Biochemist: The target is a stress-response A/B barrel domain-containing protein from leotiomyceta: MSSGYVKRTTLFKIPEKNIDLVLKQYEVLRKTAVKDGKPYIVSNVARRITNTSSPLSEGFTISSQSVFRSKEDHDFYDKECPAHAELKKVTGSVRTGIMTVVTEGEWPEPKL

The starting binder is an antibody Fv: VH: QVQLQESGPGLVAPSQSLSITCTVSGFSLTQYDVNWVRQPPGKGLEWLGMIDYDGDIGYNSALKSRLSISKDNSKSQVFLKMNSLHTDDTARYYCARGLGAPGTYWGQGTTLTVSS VL: DIVLTQSPASLSASVGETVTITCRASGNVKFYLAWYQQKQGKSPQLLVYSTDNLEDGVPSRFSGSGSGTQYSLKINSLQPEDFGSYYCQHSYTDPWTFGGGTKLEIK

This is the structural model for those sequences.
């Protein structure tokens, strides 16, 4: 059975001097994001992209990966979550470009 | 090369409608936000609204009832429409990639004159 | 709507002087404050974003500062190419707004 979990990857083009500001705001997101008063984001990891000198990274400098239990929870994150709205103010003030992709799968990830 | 170019009618009568197209190149409208800003002759800048990479739209609150912003990602075009024009709408109209963020680029602007 | 009030509305200064332009917001804009330069007949250009971050290619003689409702743009050692108009702009809440502008004339 393919999983009902929804996985969101967002890449940002953010200047080096502003990366730590954004990573700090992801800490705030993880601590404050609630739906109906309860935490609902299954997992979020945000990290620097390390191959920024390569053309393969296309100028992206931060990767964020988030996991949600359902499409409903992802849609709430995407359109309604106040903690995400605060994150978007921060990323919007310092990013040039953005890419977001969404997939479905199991959680936790299958073991090797 | 990032470029934005506005094109519009130049001269329009009062009470008519404005339609301006911003044609962009060197970047994708699915990855960047676009803003509309105008400047009346000899006056300052006024934000009109924006459409983000995801298609969400914000409008200047005083003009919201008359404005419509949309885009066609595949044609690399952003559209500004304004109804019920007044002579006060005479201005240079700009589109800009971003605004208040790094990598902001402006078009050269296009002049609209509203006159009978 | 947050109103941005710039001071002064116009100012004359000599090459080599240091000038400061202020932007006062009617509500807290929480560092989401940018500065633009517009030369006569040209499109605006971004100088500073997020209060104090210089856009790439902007000379280091420009600097921004501030917090809350009070923000400033400082130009050290004014050069002939610095004359023109300067605008502040916030991106904190909808709608975004610009200040009324400051015209800088070089003596």
């Amino acid at each position: 059975m393919s999983s009902g979990y929804v996985k969101r990857t967002t890449l940002f083009k953010i200047p080096e001097k502003n990366i730590d500001l954004v990573l700090k705001q992801y800490e705030v997101l993880r601590k404050t994001a609630v739906k109906d008063g309860k935490p609902y984001i299954v997992s979020n990891v945000a990290r620097r992209i390390t191959n920024t000198s390569s053309p393969l990274s296309e100028g992206f400098t931060i990767s964020s990966q988030s996991v949600f239990r359902s499409k409903e929870d992802h849609d709430f994150y995407d359109k309604e979550c106040p903690a995400h709205a605060e994150l978007k103010k921060v990323t919007g003030s310092v990013r040039t470009g953005i890419m977001t992709v969404v997939t479905e799968g199991e959680w936790p990830e299958p073991k090797l | 090369q990032v470029q934005l170019q506005e094109s519009g009618p130049g001269l329009v009568a009062p009470s008519q409608s404005l339609s301006i197209t911003c044609t962009v190149s060197g970047f994708s409208l699915t990855q960047y936000d676009v803003n509309w800003v105008r400047q009346p002759p000899g006056k300052g800048l006024e934000w009109l609204g924006m459409i983000d990479y995801d298609g969400d739209i914000g409008y200047n609150s005083a003009l919201k009832s008359r404005l419509s912003i949309s885009k066609d990602n595949s044609k690399s075009q952003v559209f500004l429409k304004m109804n019920s024009l007044h002579t006060d709408d005479t201005a240079r109209y700009y589109c800009a990639r971003g605004l208040g963020a790094p990598g902001t680029y402006w078009g050269q602007g296009t002049t609209l004159t509203v006159s009978s | 709507d947050i109103v941005l009030t710039q001071s002064p509305a116009s100012l004359s200064a000599s090459v080599g002087e240091t000038v400061t332009i202020t932007c006062r917001a009617s509500g807290n804009v929480k560092f989401y404050l940018a500065w633009y330069q517009q030369k006569q007949g040209k499109s605006p250009q971004l100088l500073v974003y997020s209060t104090d971050n210089l856009e790439d290619g902007v000379p280091s003689r420009f600097s921004g500062s501030g917090s809350g409702t009070q923000y400033s743009l400082k130009i050290n050692s004014l050069q002939p190419e610095d004359f023109g108009s300067y605008y502040c702009q916030h991106s904190y809440t909808d709608p975004w707004t610009f200040g009324g502008g400051t015209k800088l004339e070089i003596k």

Where do they meet?

Structural biologist: At helical residues K17, N18, L21, D78, K79 and K89 to V94, loop residues P15 and R95, and strand residues including T96 to I98. Target residues go unprefixed; H: and L: mark the antibody's heavy and light chains, each numbered sequentially. Every structure and change in binding here is computed, not measured. Each step modifies the template, the best design so far.

Biochemist: Does L:S50D make a better or a worse binder?

Structural biologist: A far worse one, by prediction. This CDR-L2 serine hydrogen-bonds to the backbone of S93, and with aspartate no reliable complex emerges. A carboxylate cannot donate a hydrogen bond and may be repelled by backbone oxygens there.

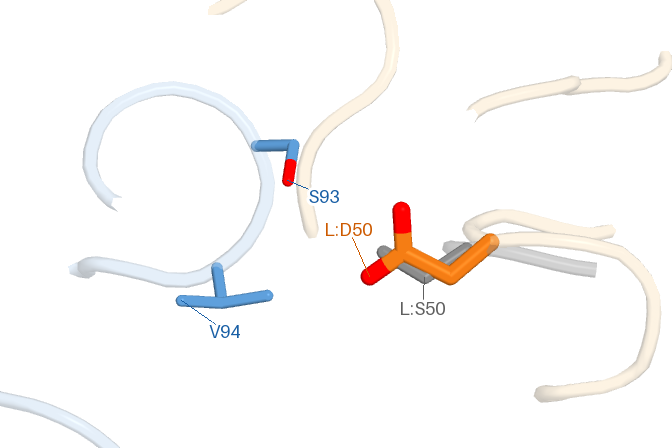
L:S50D beside S93 and V94, with the old side chain gray, the new one orange and target residues blue. Throughout, dashed lines are the polar contacts of just the one model drawn; the text follows the consensus of the predictions, so the two can differ.

Biochemist: Does H:Y32D+H:P102D+H:G103T bind more tightly than the template?

Structural biologist: No, much less tightly in the model, which finds no dependable pose. H:Y32 in CDR-H1 lies against T96 and G97. In CDR-H3, H:P102 nestles among P15, V94 and T96, while H:G103 grazes T96. Burying charge on this largely nonpolar patch could be costly, but no single substitution can be blamed.

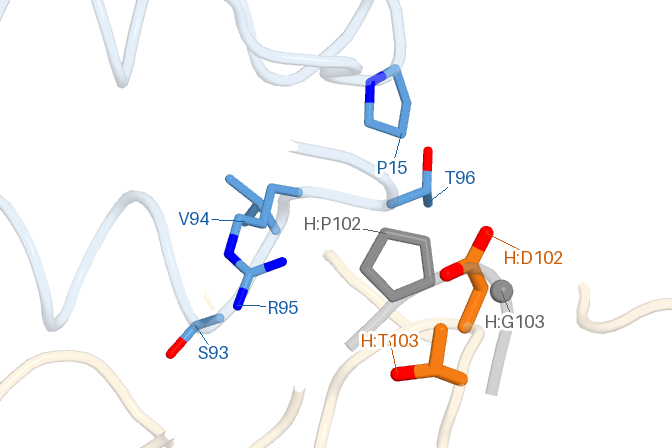
H:P102D and H:G103T near P15 and S93 to T96.

Biochemist: Is H:Y53M worth it?

Structural biologist: Probably not; predicted binding falls sharply. The CDR-H2 tyrosine rests against R95 and I98, and the methionine variant cannot be placed with confidence. A flat ring may cover those side chains better than a flexible chain does.

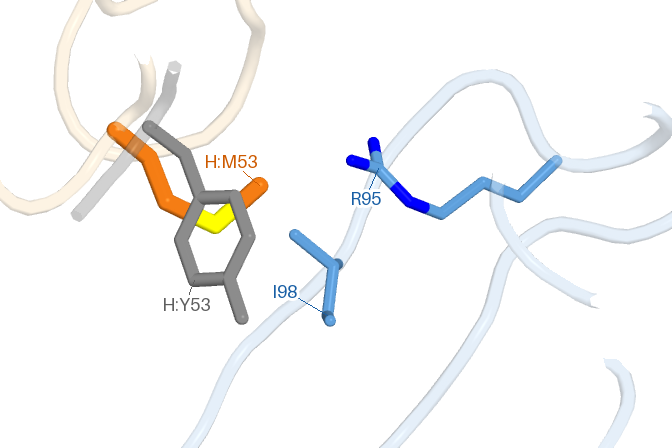
H:Y53M laid onto the template's pose, with R95 and I98.

Biochemist: How does H:Y53E+H:A101H compare with the template?

Structural biologist: Its predicted affinity falls far short, again without a trustworthy pose. Glutamate removes the same ring, and histidine may crowd S93, which the small CDR-H3 alanine touches. Either could be responsible.

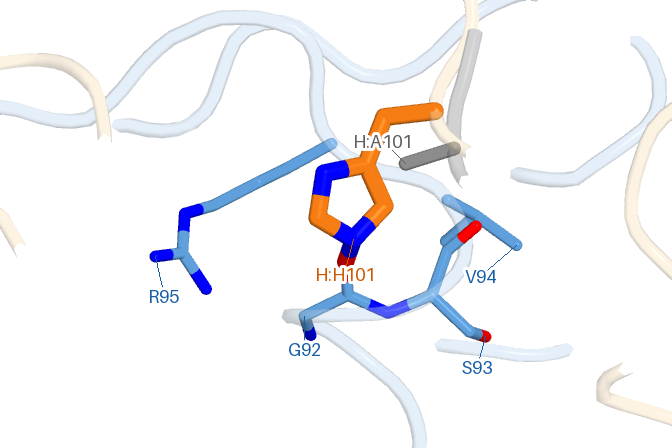
H:A101H beside G92, S93, V94 and R95.

Biochemist: Is L:D52S+L:N53Y a better or a worse binder?

Structural biologist: Better, the prediction says, so it becomes the template. Both sit in CDR-L2, where position 52 makes no lasting contact either way. L:N53 touches K17 and hydrogen-bonds to N18; tyrosine gives up that bond but lies against both. Elsewhere, H:D56 gains a salt bridge with K79. The ring's broader surface plausibly helps, though the substitutions are not tested separately.

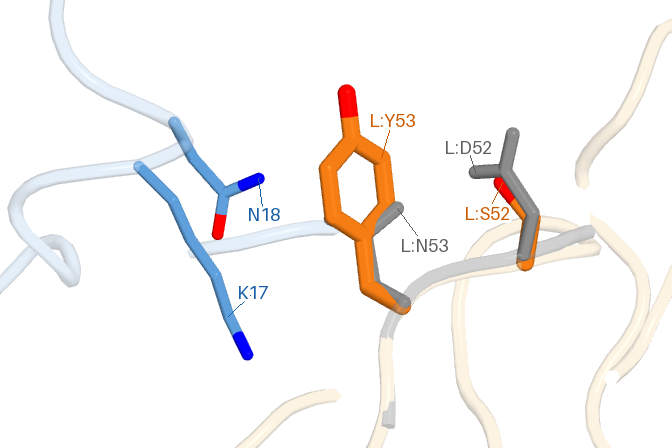
L:N53Y and L:D52S near K17 and N18.

Biochemist: Does H:Y32F+H:D33Y+L:Y92H tighten binding?

Structural biologist: No, it is predicted to loosen it greatly, leaving the pose uncertain. In this template H:Y32 also hydrogen-bonds to K13, which phenylalanine cannot do. H:D33 forms a salt bridge with R95, and L:Y92 in CDR-L3 leans on K89. Losing the charge pair is a reasonable suspect, but only that.

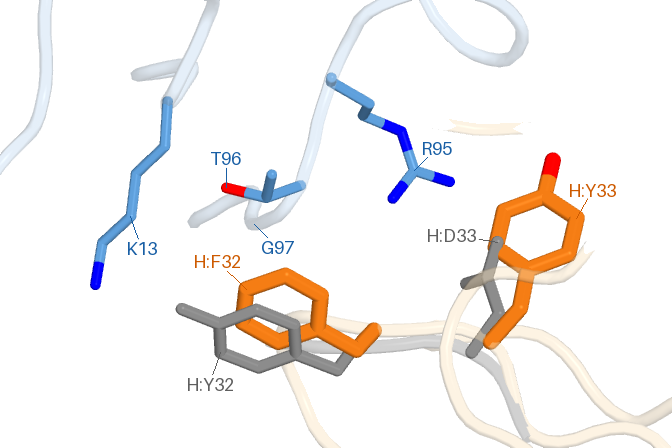
H:Y32F and H:D33Y laid onto the template's pose, with K13, R95, T96 and G97.

Biochemist: Is H:I57T worthwhile?

Structural biologist: Not for binding; little change is expected. Neither residue at this CDR-H2 position holds a contact with the target, and the template stays.

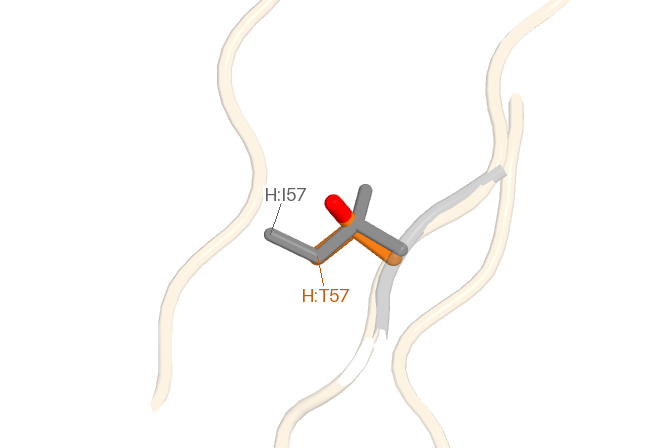
H:I57T, with no target residue close enough to draw.

Biochemist: How does L:S50R compare in affinity?

Structural biologist: It outperforms the template in the prediction and replaces it. Arginine still hydrogen-bonds to S93 and also reaches L21. The gain comes despite losing the H:D56 bridge to K79 and the L:Y92 contact with K89. Taken with the aspartate result, this suggests the position suits a hydrogen-bond donor, preferably one long enough to reach the leucine.

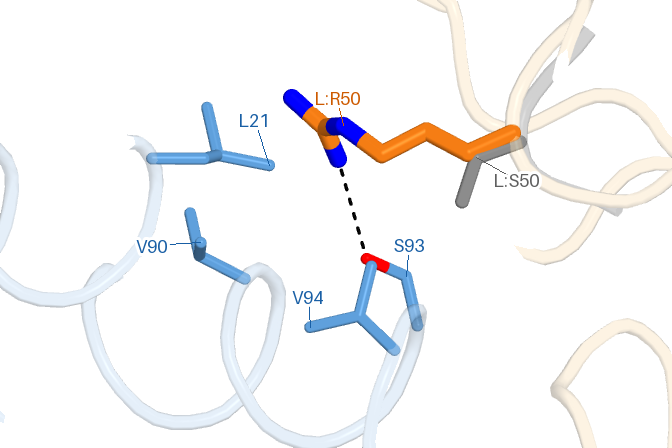
L:S50R among L21, V90, S93 and V94.

Biochemist: Is the binder better or worse with L:L54Q?

Structural biologist: Neither; predicted binding stays comparable, so leucine remains. This CDR-L2 residue hydrogen-bonds to K17 through its own backbone, which glutamine does equally well.

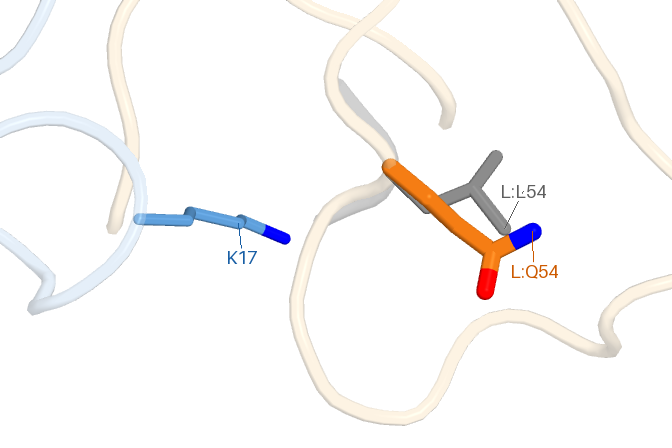
L:L54Q next to K17.

Biochemist: Does H:Y32V+H:T104S+L:T93D bind more tightly?

Structural biologist: Yes, as modelled, and all three are carried forward. L:T93 in CDR-L3 has no stable partner, whereas aspartate forms a salt bridge with K89. H:V32 only brushes T96, giving up the tyrosine's fit against T96 and G97, but H:R97 in CDR-H3 gains a hydrogen bond to the T96 backbone. H:104 stays out of contact. The new polar links may outweigh the lost ring, though individual credit is unresolved.

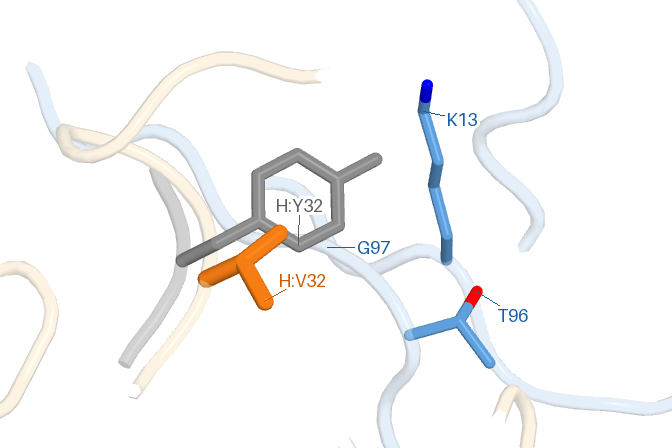
H:Y32V near K13, T96 and G97.

Biochemist: Is L:Y49L+L:D56N worth making?

Structural biologist: Probably not; a large drop in binding is predicted. L:Y49, a framework residue, hydrogen-bonds to N18 and sits against N18 and V94, whereas leucine merely skims S93. Position 56 in CDR-L2 loses a faint contact with K17, and L:Y53 also slips off that lysine. The missing tyrosine seems the likelier cause.

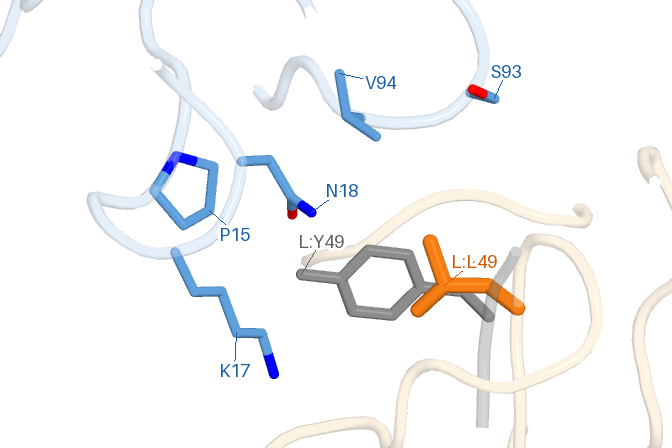
L:Y49L among P15, K17, N18, S93 and V94.

Biochemist: How does L:Y49A alone compare?

Structural biologist: It falls far below the template in predicted affinity, with no convincing pose. This isolates the position. Alanine, like leucine, offers neither a hydroxyl for N18 nor a ring for V94, and these steps cannot say which matters more.

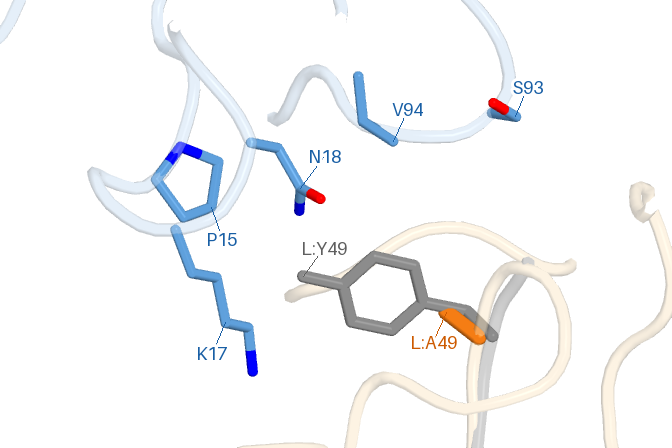
L:Y49A among P15, K17, N18, S93 and V94.

Biochemist: Does H:V32Y+L:R50S+L:Y53N, restoring those starting residues, give a better or a worse binder?

Structural biologist: A much worse one, computationally. H:Y32 again covers T96 and G97, and L:N53 still touches K17. But L:S50 offers just its bond to the S93 backbone, where arginine in this template spans L21, S93 and V94. H:R97 loses its bond to T96, H:A101 leaves S93, and L:Y49 no longer presses against N18. The loss fits arginine's earlier benefit, without separating the three reversions.

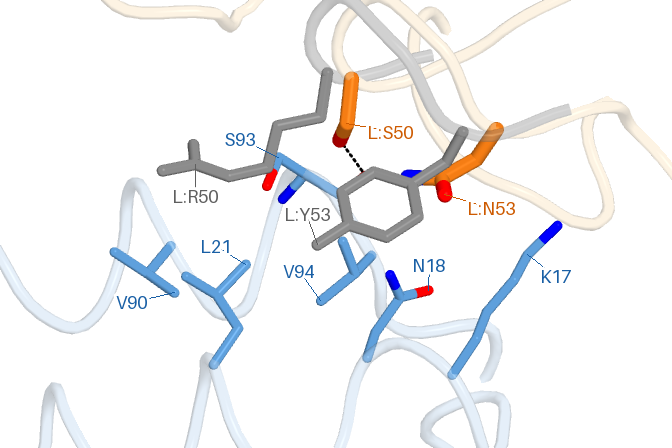
L:R50S and L:Y53N with K17, N18, L21, V90, S93 and V94.

Biochemist: Does H:Q31I bind more tightly than the template?

Structural biologist: No, far less tightly by prediction. This CDR-H1 glutamine lies against I98, and their backbones share a hydrogen bond. Isoleucine makes only glancing contact with T96, G97 and I98, and the H:R97 bond to T96 disappears too. Its branching near the backbone may keep the loop from seating against the strand, so even a backbone contact can depend on the side chain.

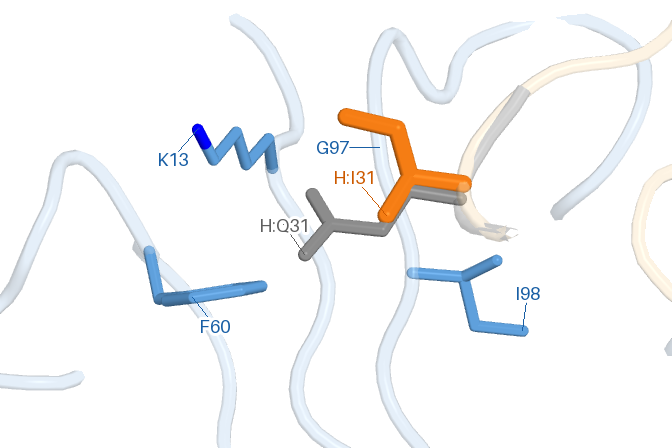
H:Q31I near K13, F60, G97 and I98.

Biochemist: Is L:Y32K+L:D56S worth it?

Structural biologist: Probably not; binding is expected to fall steeply. L:Y32 in CDR-L1 lies along K89 and S93 and hydrogen-bonds to the V90 backbone. Lysine engages only K89, touching it and bonding to its backbone, while L:S56 loses the faint K17 contact. Less coverage of the helix and a positive charge beside K89 may both hurt, although this step and the L:D56N step each also remove an acid near K17.

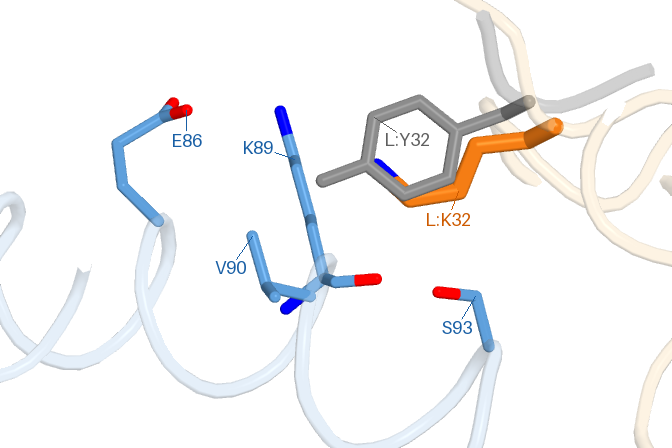
L:Y32K beside E86, K89, V90 and S93.

Biochemist: Which design comes out best overall?

Structural biologist: The one carrying H:Y32V+H:T104S+L:S50R+L:D52S+L:N53Y+L:T93D. It is predicted to bind far better than the start, with a confidently modelled interface: VH: QVQLQESGPGLVAPSQSLSITCTVSGFSLTQVDVNWVRQPPGKGLEWLGMIDYDGDIGYNSALKSRLSISKDNSKSQVFLKMNSLHTDDTARYYCARGLGAPGSYWGQGTTLTVSS VL: DIVLTQSPASLSASVGETVTITCRASGNVKFYLAWYQQKQGKSPQLLVYRTSYLEDGVPSRFSGSGSGTQYSLKINSLQPEDFGSYYCQHSYDDPWTFGGGTKLEIK

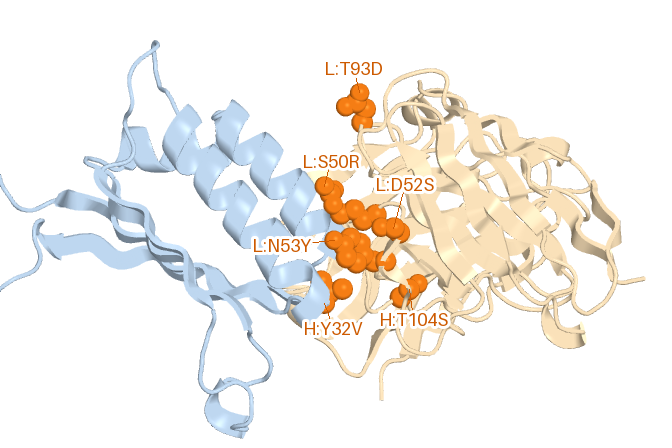
The whole final complex, with the target pale blue, the binder pale orange and side chains that differ from the start as orange spheres.

Biochemist: What does this target want from a binder?

Structural biologist: The predictions favor tyrosine at L:49 for N18 and V94, tyrosine at H:53 for R95 and I98, arginine at L:50 reaching across S93 to L21, and glutamine at H:31 for backbone pairing with I98. Single substitutions support each of these.

Combined substitutions suggest, less firmly, tyrosines at L:32 along the K89 helix and at L:53 against K17, acids at H:33 for R95 and L:93 for K89, and compact H:A101 and H:P102 over S93, V94 and P15. The final model also has H:R97 bonded to the T96 backbone and H:D54 paired with K79, though uncomfortably near D78. H:57 and L:54 tolerate the substitutions tried, and H:32 can do without its ring in the final combination.

The predictions argue against an acid at L:50, isoleucine at H:31 and nonaromatic replacements at L:49 or H:53, and more tentatively against charge at H:102 or L:32. Acids appear to suit this surface where a target lysine or arginine can meet them.